# Minibinder variants against Schistosoma LRP2-binding protein

The target is LRP2-binding protein from Schistosoma, or possibly one domain of it.

Target sequence: MYLYGIGVKENCDNALFCLSEASARGSLYAKANLIYFYYRRKMFTNVCYLASRMVTCDNFVTTSECIQTFQYRAMSMACFLYALCLKSGKGVQKNELLADQLFSKSVEWDPSLAARYVNLVIAGEL

Starting minibinder: SEEELKEMIMDLLRMAFRLIELIESGKLSKEEEKEAEEILEILAEEADVYENILEAVRRRRRASQ

Here is the predicted structure of the unmutated complex.
């Protein structure tokens, strides 16, 4: 499960603050987890604002395959969650064609994550 | 191949969306709704299988480095 280990109110607030600070510093993985957090709280305008800027990024500088794996996963998460918003018209004007393209990009970035997220869609968790 | 799995994942997602939309439309009989939900469970099982295969491929790739 890609969920942040948040189970207590104080821990949730602290986690959100830490993710916000890391996101401001340009961390793609922190941004993706922040987008996920906003999606779960149904803050779809925030999801679309952050995700729309992130999914257009296709140029990474990395020195580690480990870091690259997390960057790919981050891009996959952002694409999938933004696509969900576009498909349903939540926080953004409905656009099913762009949504399908972004679902496909999510699969390309990290197909294992995308498969997990398909399961979450079916379960009603997304 | 991994490329085939990516295509299968997209097909699963599209089929899942069509079934969910059908259920939410309110146009299905009670029997049809039950059948659609059973198909969704099968799609979920297939998605889980594909995830596990892809994680195993990733694990082998790391071990070879």
């Amino acid at each position: 499960m890609y969920l942040y280990g948040i189970g207590v109110k104080e821990n949730c607030d602290n986690a959100l603050f830490c993710l916000s600070e890391a996101s401001a510093r340009g961390s793609l993985y922190a941004k993706a987890n922040l987008i996920y957090f906003y999606y779960r709280r149904k803050m779809f305008t925030n999801v679309c604002y952050l995700a729309s800027r992130m999914v257009t990024c296709d140029n990474f500088v990395t020195t580690s395959e480990c870091i690259q794996t997390f960057q790919y996963r981050a891009m996959s998460m952002a694409c999938f969650l933004y696509a969900l918003c576009l498909k349903s018209g939540k926080g953004v004007q409905k656009n099913e064609l762009l949504a399908d393209q972004l679902f496909s990009k999510s699969v390309e970035w990290d197909p294992s994550l995308a498969a997990r997220y398909v399961n979450l869609v079916i379960a009603g968790e997304l | 191949s991994e490329e085939e799995l990516k295509e299968m994942i997209m097909d699963l997602l599209r089929m899942a969306f069509r079934l969910i939309e059908l259920i939410e439309s309110g146009k299905l009989s009670k029997e049809e709704e039950k059948e659609a939900e059973e198909i969704l469970e099968i799609l979920a099982e297939e998605a889980d299988v594909y995830e596990n295969i892809l994680e195993a491929v990733r694990r082998r790739r790391r071990a070879s480095q």

All structures and effects described here come from computation, not from experiment.

## Polar contacts and positions outside the interface

The binder mutations p.Glu21Asp and p.Glu51Lys are predicted to weaken binding greatly. In the starting design, Glu21 on helix 1 forms a salt bridge with target Lys87, and Glu51 on helix 2 lies against target Arg116. Shortening one acid and placing a positive charge beside an arginine could both be costly, but the variant has no reliable pose to examine.

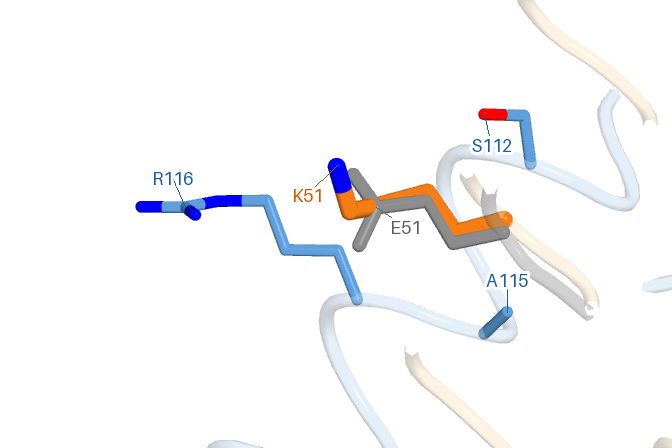
Binder p.Glu51Lys near target Ser112, Ala115 and Arg116, with the old side chain gray, the new one orange and target residues blue. In every panel, a dashed line is a polar contact in that particular model; some don't hold up in repeat predictions, and the text doesn't count them.

Binding-wise, the p.Ala44Ser, p.Asp48Ser variant is predicted to be essentially unchanged. On helix 2, Ala44 makes a backbone hydrogen bond to target Asn119 and rests on target Ile122, while Asp48 only grazes Asn119. Both serines hydrogen-bond to Asn119, and Ser44 still meets Ile122, yet the starting design remains the current lead.

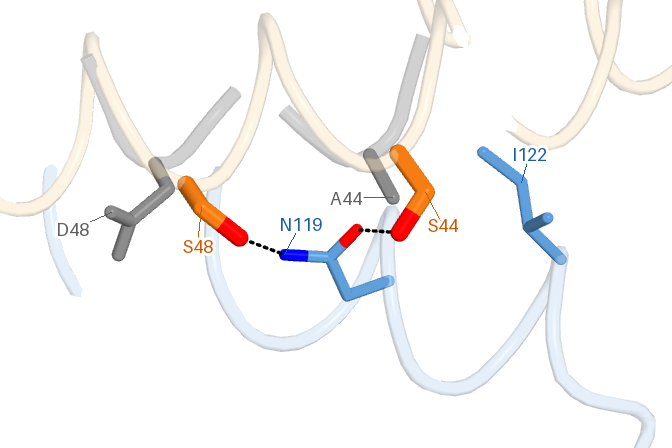
Binder p.Ala44Ser and p.Asp48Ser with target Asn119 and Ile122.

The modelled interaction of the p.Leu19Ala, p.Arg61Lys variant gains considerable strength over the current lead. Neither position 19 on helix 1 nor position 61 on helix 2 touches the target consistently, before or after, so the contacts do not explain the gain. Both mutations are carried forward.

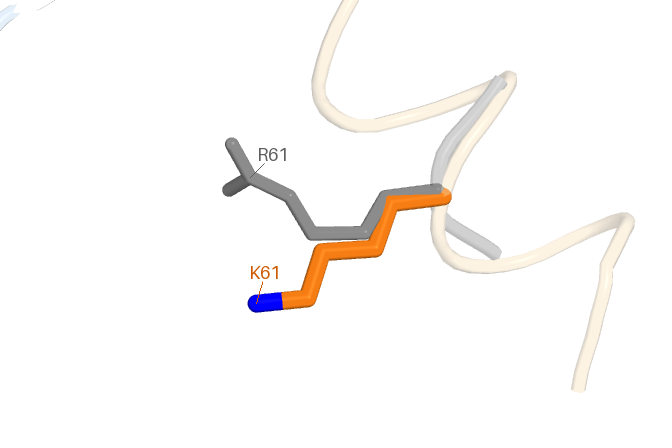
Binder p.Arg61Lys, with no target residue near enough to be drawn.

## The hydrophobic face and its charged borders

Together, p.Phe17Tyr, p.Leu43Gln and p.Ala44Val sharply weaken predicted binding. In the current lead, Phe17 on helix 1 nestles among target Leu84, Lys87, Phe103 and Val121, Leu43 brushes target Ile122, and Ala44 sits against target Asn119 and Ile122. The variant cannot be placed reliably. Added polarity on a greasy surface, or a branched valine at a close approach, may be responsible.

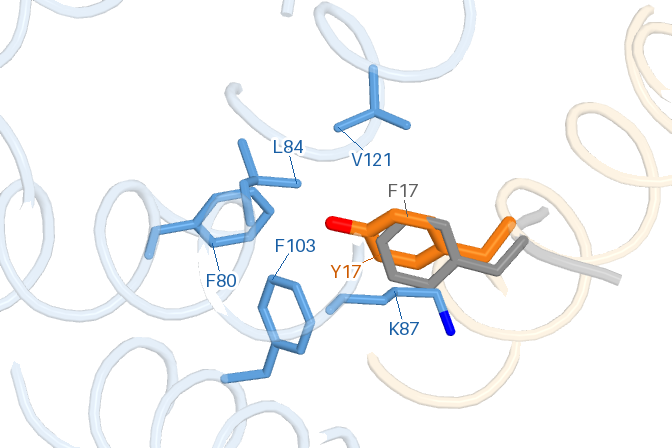
Binder p.Phe17Tyr, laid onto the earlier design's pose, with target Phe80, Leu84, Lys87, Phe103 and Val121.

In computed binding, the p.Glu21Asp, p.Glu51Lys variant of the current lead is severely impaired. Here Glu21 pairs with target Lys87, and Glu51 both packs against target Arg116 and forms a salt bridge with it. Lysine cannot supply that bridge, but with no dependable pose, the share of each mutation stays unclear.

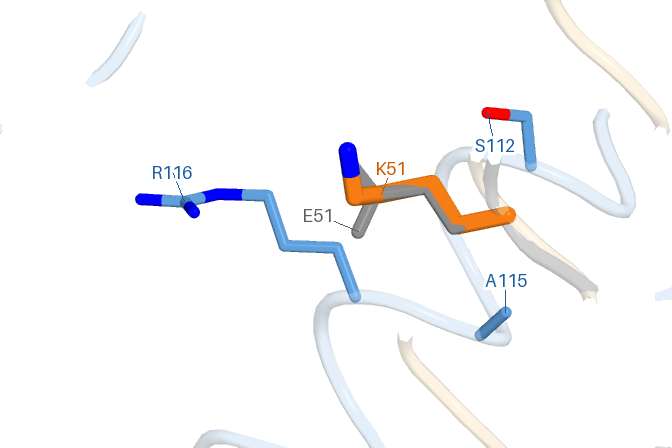
Binder p.Glu51Lys with target Ser112, Ala115 and Arg116.

The predicted interaction of the p.Leu13Phe, p.Glu51Asp variant loses much strength against the current lead. Leu13 on helix 1 fits between target Phe80, Phe103 and Val118, where an aromatic ring may be too large. Aspartate keeps the charge facing target Arg116 but offers less chain to pack against it. No trustworthy pose emerges to test either idea.

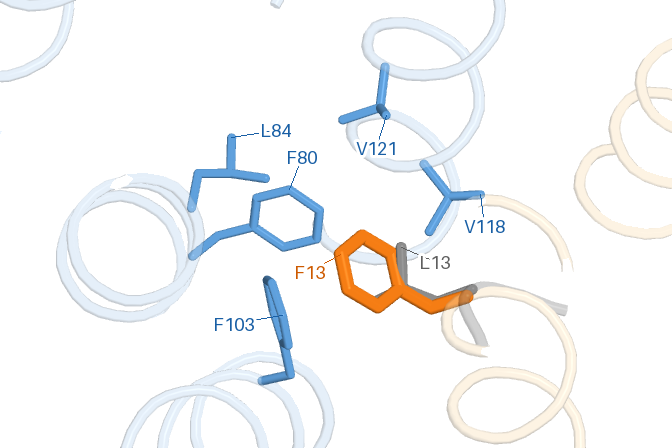
Binder p.Leu13Phe with target Phe80, Leu84, Phe103, Val118 and Val121.

Combining p.Glu3Asp, p.Lys6Ile and p.Leu13Tyr on helix 1 is expected to weaken binding greatly. Glu3 lies near the like-charged target Glu108, while Lys6 forms a salt bridge with that residue and lies across target Val107 and Pro111. Isoleucine cannot make the bridge, and tyrosine brings bulk and a hydroxyl to the nonpolar site of Leu13. Either could matter, although the variant's placement is uncertain.

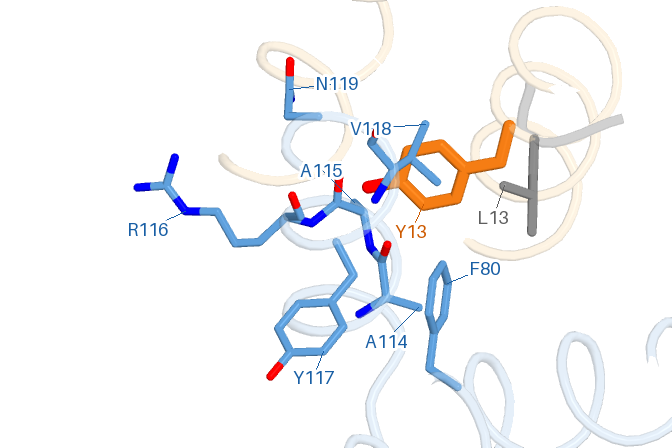
Binder p.Leu13Tyr, laid onto the earlier design's pose, with target Phe80 and Ala114 through Asn119.

## The two helices along target Val107 to Ile122

As for predicted binding, the p.Ala44Ser, p.Asp48Ser, p.Leu54Ala variant is improved. Both serines hydrogen-bond to target Asn119, and Ser44 retains the backbone bond. On helix 2, Ala54 touches target Pro111 and Ser112, as the leucine does. Binder Ile9 gains contact with target Val107, and Glu51 gains a backbone hydrogen bond to target Ser112, which binder Glu55 releases.

The smaller residue at 54 may let the helix settle differently. However, the serines alone were tested on a different lead, so the alanine's contribution is not isolated. All three mutations are carried forward.

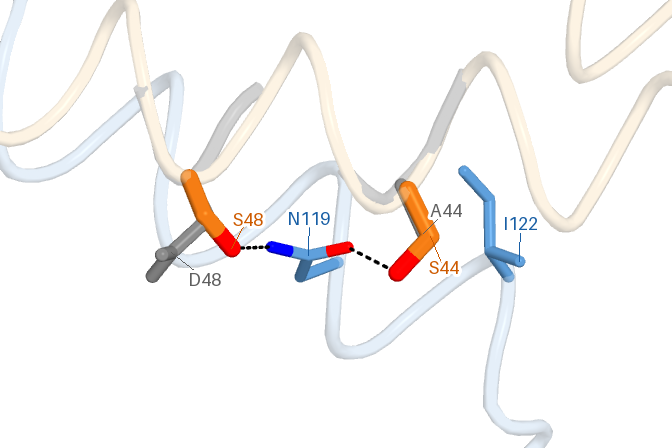
Binder p.Ala44Ser and p.Asp48Ser with target Asn119 and Ile122.

The computed interaction of the p.Lys6Tyr, p.Ile9Val, p.Leu13Ile variant is far weaker than that of the current lead. Tyrosine forfeits the salt bridge from Lys6 to target Glu108. Valine shortens Ile9, which spans target Val107, Pro111, Ala114 and Ala115, and isoleucine reshapes the side chain facing target Phe80, Phe103 and Val118. The pose is unresolved, so poorer fit is only an inference.

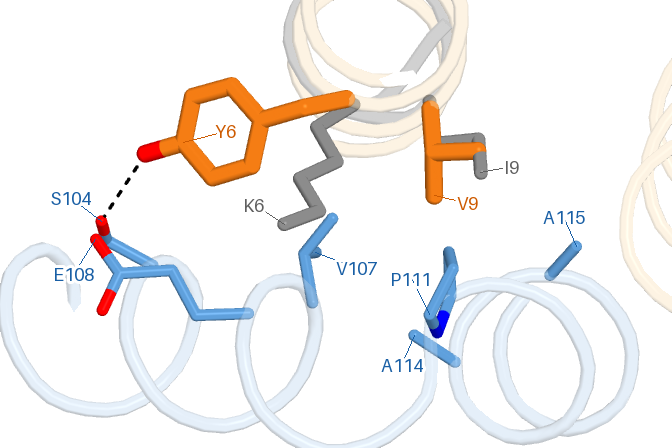
Binder p.Ile9Val and p.Lys6Tyr with target Ser104, Val107, Glu108, Pro111, Ala114 and Ala115.

The mutations p.Lys6Arg, p.Phe17Ala and p.Gln65Ile greatly weaken modelled binding. Arginine preserves the charge opposite target Glu108, and the binder's terminal Gln65 has only a glancing contact with target Glu65 to lose. Removing the Phe17 ring from target Leu84, Lys87, Phe103 and Val121 seems the likeliest cause, but it is not tested alone and no credible pose results.

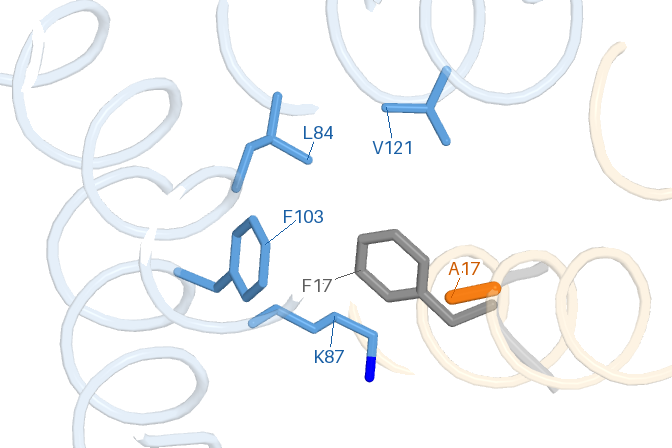
Binder p.Phe17Ala, laid onto the earlier design's pose, with target Leu84, Lys87, Phe103 and Val121.

Binding-wise, the p.Glu21Asp, p.Ala47Leu variant is predicted to be improved. Asp21 keeps the salt bridge to target Lys87, so the shorter acid can reach it. On helix 2, Ala47 touches only target Val118, whereas Leu47 also covers Ala115 and Asn119, plausibly burying more surface.

Binder Ile20 gains contact with target Ile122. Binder Met10 and Leu13 lose target Val107 and Phe80, respectively, and Glu51 loses its salt bridge to target Arg116. Both mutations enter the current lead.

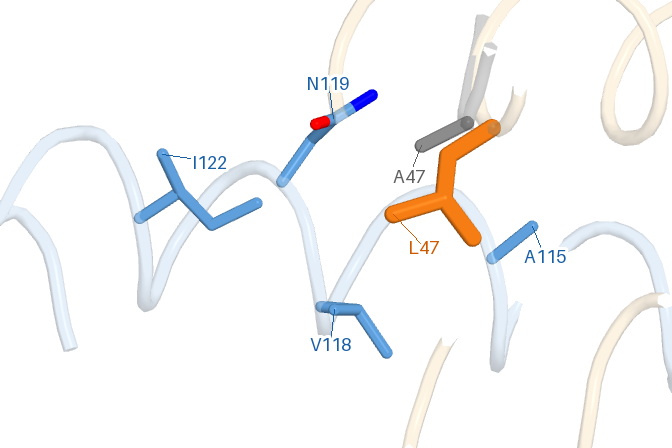
Binder p.Ala47Leu with target Ala115, Val118, Asn119 and Ile122.

## The target's Ser112, Arg116 and Asn119 surface

The modelled interaction of the p.Glu51Val, p.Gln65His variant loses strength against the current lead. Glu51 lies against target Ser112 and Arg116, with a backbone hydrogen bond to Ser112. Val51 meets Ala115 and Arg116 but lacks that bond, and His65 loosens the contact with target Glu65. Binder Glu55 picks up Ser112 and a salt bridge to Arg116, apparently without compensating, while binder Arg58 leaves target Thr69.

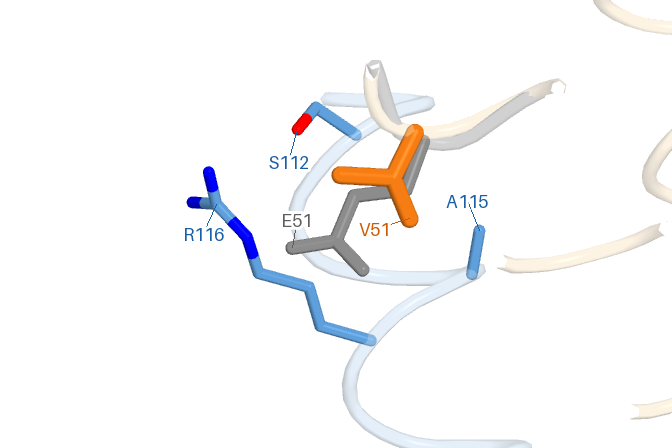
Binder p.Glu51Val with target Ser112, Ala115 and Arg116.

Together, p.Ile39Tyr, p.Tyr50Leu and p.Glu51Lys leave predicted binding about the same. Positions 39 and 50 on helix 2 make no lasting target contact in either form. Lys51 preserves the backbone bond to target Ser112 and the packing on Ser112 and Arg116, and binder Glu55 adds a hydrogen bond to Ser112. Lysine can thus be accommodated here, perhaps because this lead has no salt bridge at 51 to lose. The mutations are not retained.

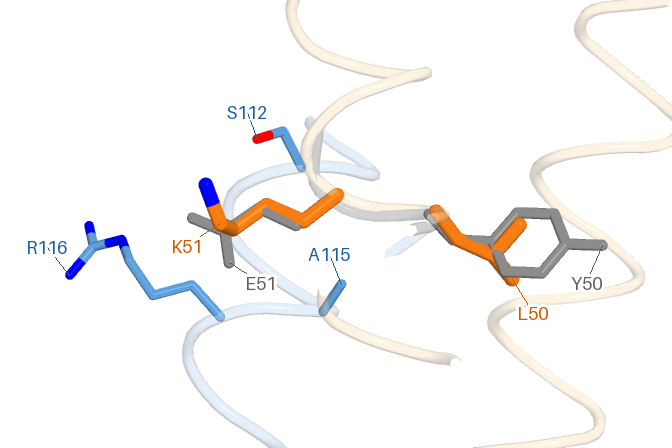
Binder p.Glu51Lys and p.Tyr50Leu with target Ser112, Ala115 and Arg116.

In computed binding, the p.Ser44Lys, p.Tyr50Leu, p.Ala54Leu variant is impaired. Lys44 packs against target Asn119 and Ile122 and keeps the backbone bond, but loses the serine's additional hydrogen bond to Asn119. Position 50 stays out of contact, and Leu54 still meets target Pro111 and Ser112. Binder Glu55 engages Ser112 and Arg58 pairs with target Asp110, while Glu51 loses its backbone bond to Ser112. This largely reverses the earlier rearrangement, suggesting that bulk at 54 shifts the helix.

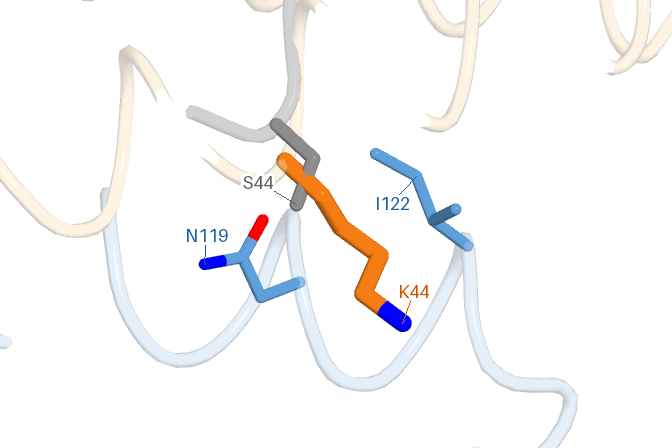
Binder p.Ser44Lys with target Asn119 and Ile122.

## The target's Asp100 to Arg116 stretch

The predicted interaction of the p.Met10Ile, p.Glu51Asp, p.Ala54Ile variant loses considerable strength against the current lead. On helix 1, Met10 covers target Phe103 and Ser104, whereas Ile10 trades Phe103 for Val107. Asp51 makes a hydrogen bond to target Ser112 and a salt bridge to Arg116 but no longer packs on either. Ile54 keeps target Pro111 and Ser112, while binder Ile9 and Arg58 lose target Ala115 and Thr69, respectively. Lost packing may outweigh the new polar contacts, which also involve binder Arg14, Glu55 and Arg58.

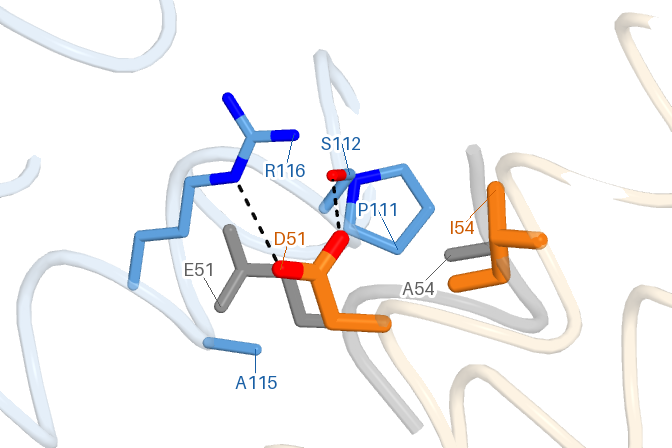
Binder p.Glu51Asp and p.Ala54Ile with target Pro111, Ser112, Ala115 and Arg116.

The mutations p.Met10Trp, p.Ser48Thr and p.Arg62Tyr are expected to leave binding roughly unchanged. Trp10 still covers target Phe103 and Ser104, and Thr48 keeps a hydroxyl bonded to target Asn119. Late in helix 2, Arg62 skims target Glu65 and Cys66, whereas Tyr62 rests on Thr69. Binder Arg14 loses its salt bridge to target Asp100, possibly offsetting new contacts from binder Lys6, Phe17 and Glu55. The current lead stands.

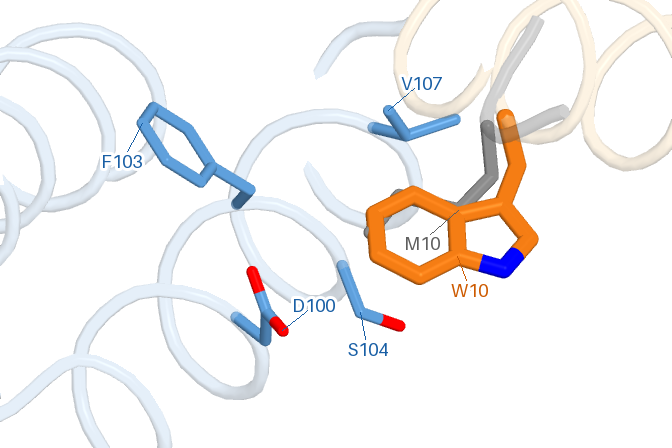
Binder p.Met10Trp with target Asp100, Phe103, Ser104 and Val107.

For predicted binding, the p.Met10Phe, p.Arg14Glu, p.Ala54Met variant is severely impaired and lacks a convincing pose. Since the larger tryptophan fits at 10, size there is an unlikely explanation. More plausibly, Glu14 on helix 1 turns the salt bridge with target Asp100 into repulsion, or Met54 crowds target Pro111 and Ser112.

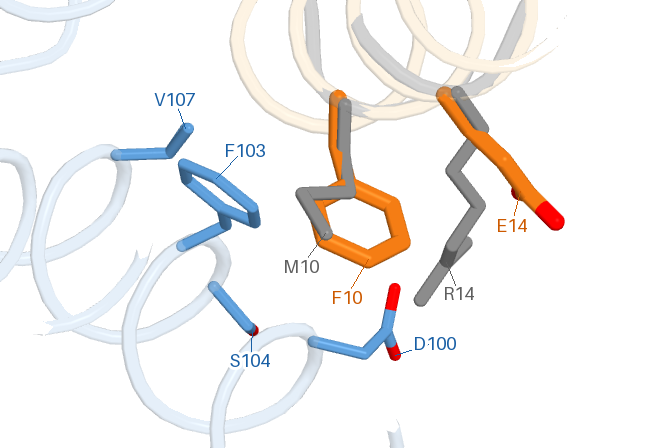
Binder p.Met10Phe and p.Arg14Glu, laid onto the earlier design's pose, with target Asp100, Phe103, Ser104 and Val107.

The computed interaction of the p.Glu7Arg, p.Glu51Lys variant loses strength against the current lead. Position 7 on helix 1 has no stable target contact either way, and Lys51 preserves the contacts with target Ser112 and Arg116. Binder Arg58 exchanges target Thr69 for a salt bridge to Asp110, while binder Glu55 and Gln65 gain hydrogen bonds to target Ser112 and Glu65, respectively. These changes do not clearly explain the decline.

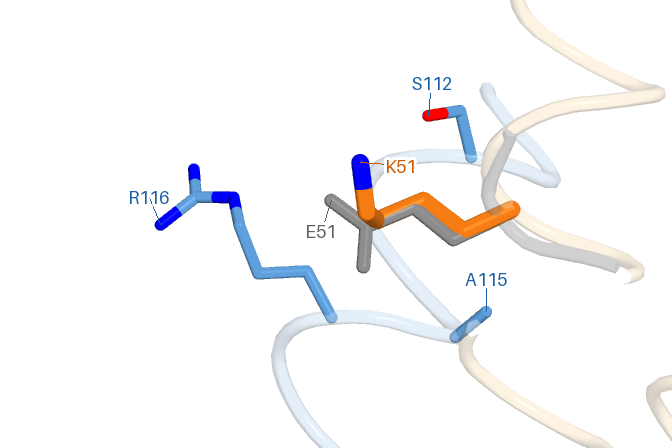
Binder p.Glu51Lys with target Ser112, Ala115 and Arg116.

## What the target wants from a binder

The best design carries p.Leu19Ala, p.Glu21Asp, p.Ala44Ser, p.Ala47Leu, p.Asp48Ser, p.Leu54Ala and p.Arg61Lys. Its interface is modelled with confidence, and its predicted binding is far better than that of the starting design.

Final sequence: SEEELKEMIMDLLRMAFRAIDLIESGKLSKEEEKEAEEILEILSEELSVYENIAEAVRRRKRASQ

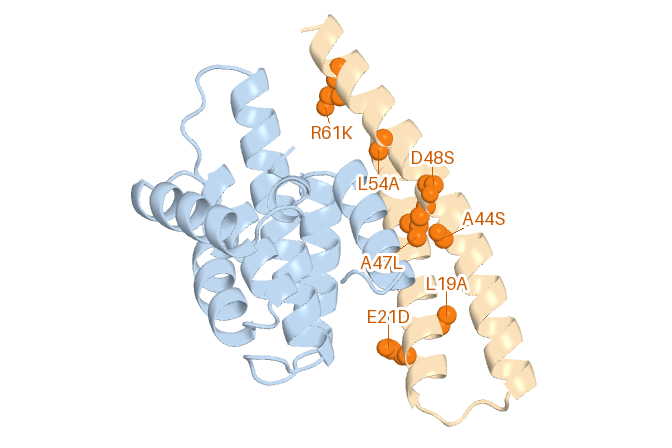
The final complex, with the target pale blue, the binder pale orange and side chains that differ from the start as orange spheres.

Because mutations are tested in groups, preferences at single positions are inferences. On helix 1, the predictions favor Ile9, Leu13 and Phe17 against the hydrophobic surface formed by target Leu84, Phe103, Val107, Pro111, Val118 and Val121. Position 10 suits methionine or tryptophan reaching target Phe103. Complementary charges border this face, with binder Lys6 at target Glu108, Arg14 at target Asp100 and an acid at 21 facing target Lys87.

On helix 2, the predictions favor small hydroxyl side chains at 44 and 48 for target Asn119, leucine at 47 over target Ala115 and Val118, and alanine at 54 beside target Pro111 and Ser112. Glutamate is the safest choice at 51, where lysine is tolerated in only one combination. Ala19 and Lys61 accompany a large predicted gain that contacts do not explain.

The predictions argue against reshaping Leu13 or Phe17, reversing the charge at 14, shortening the side chain at 51, adding bulk at 54, or trading close packing for additional polar contacts.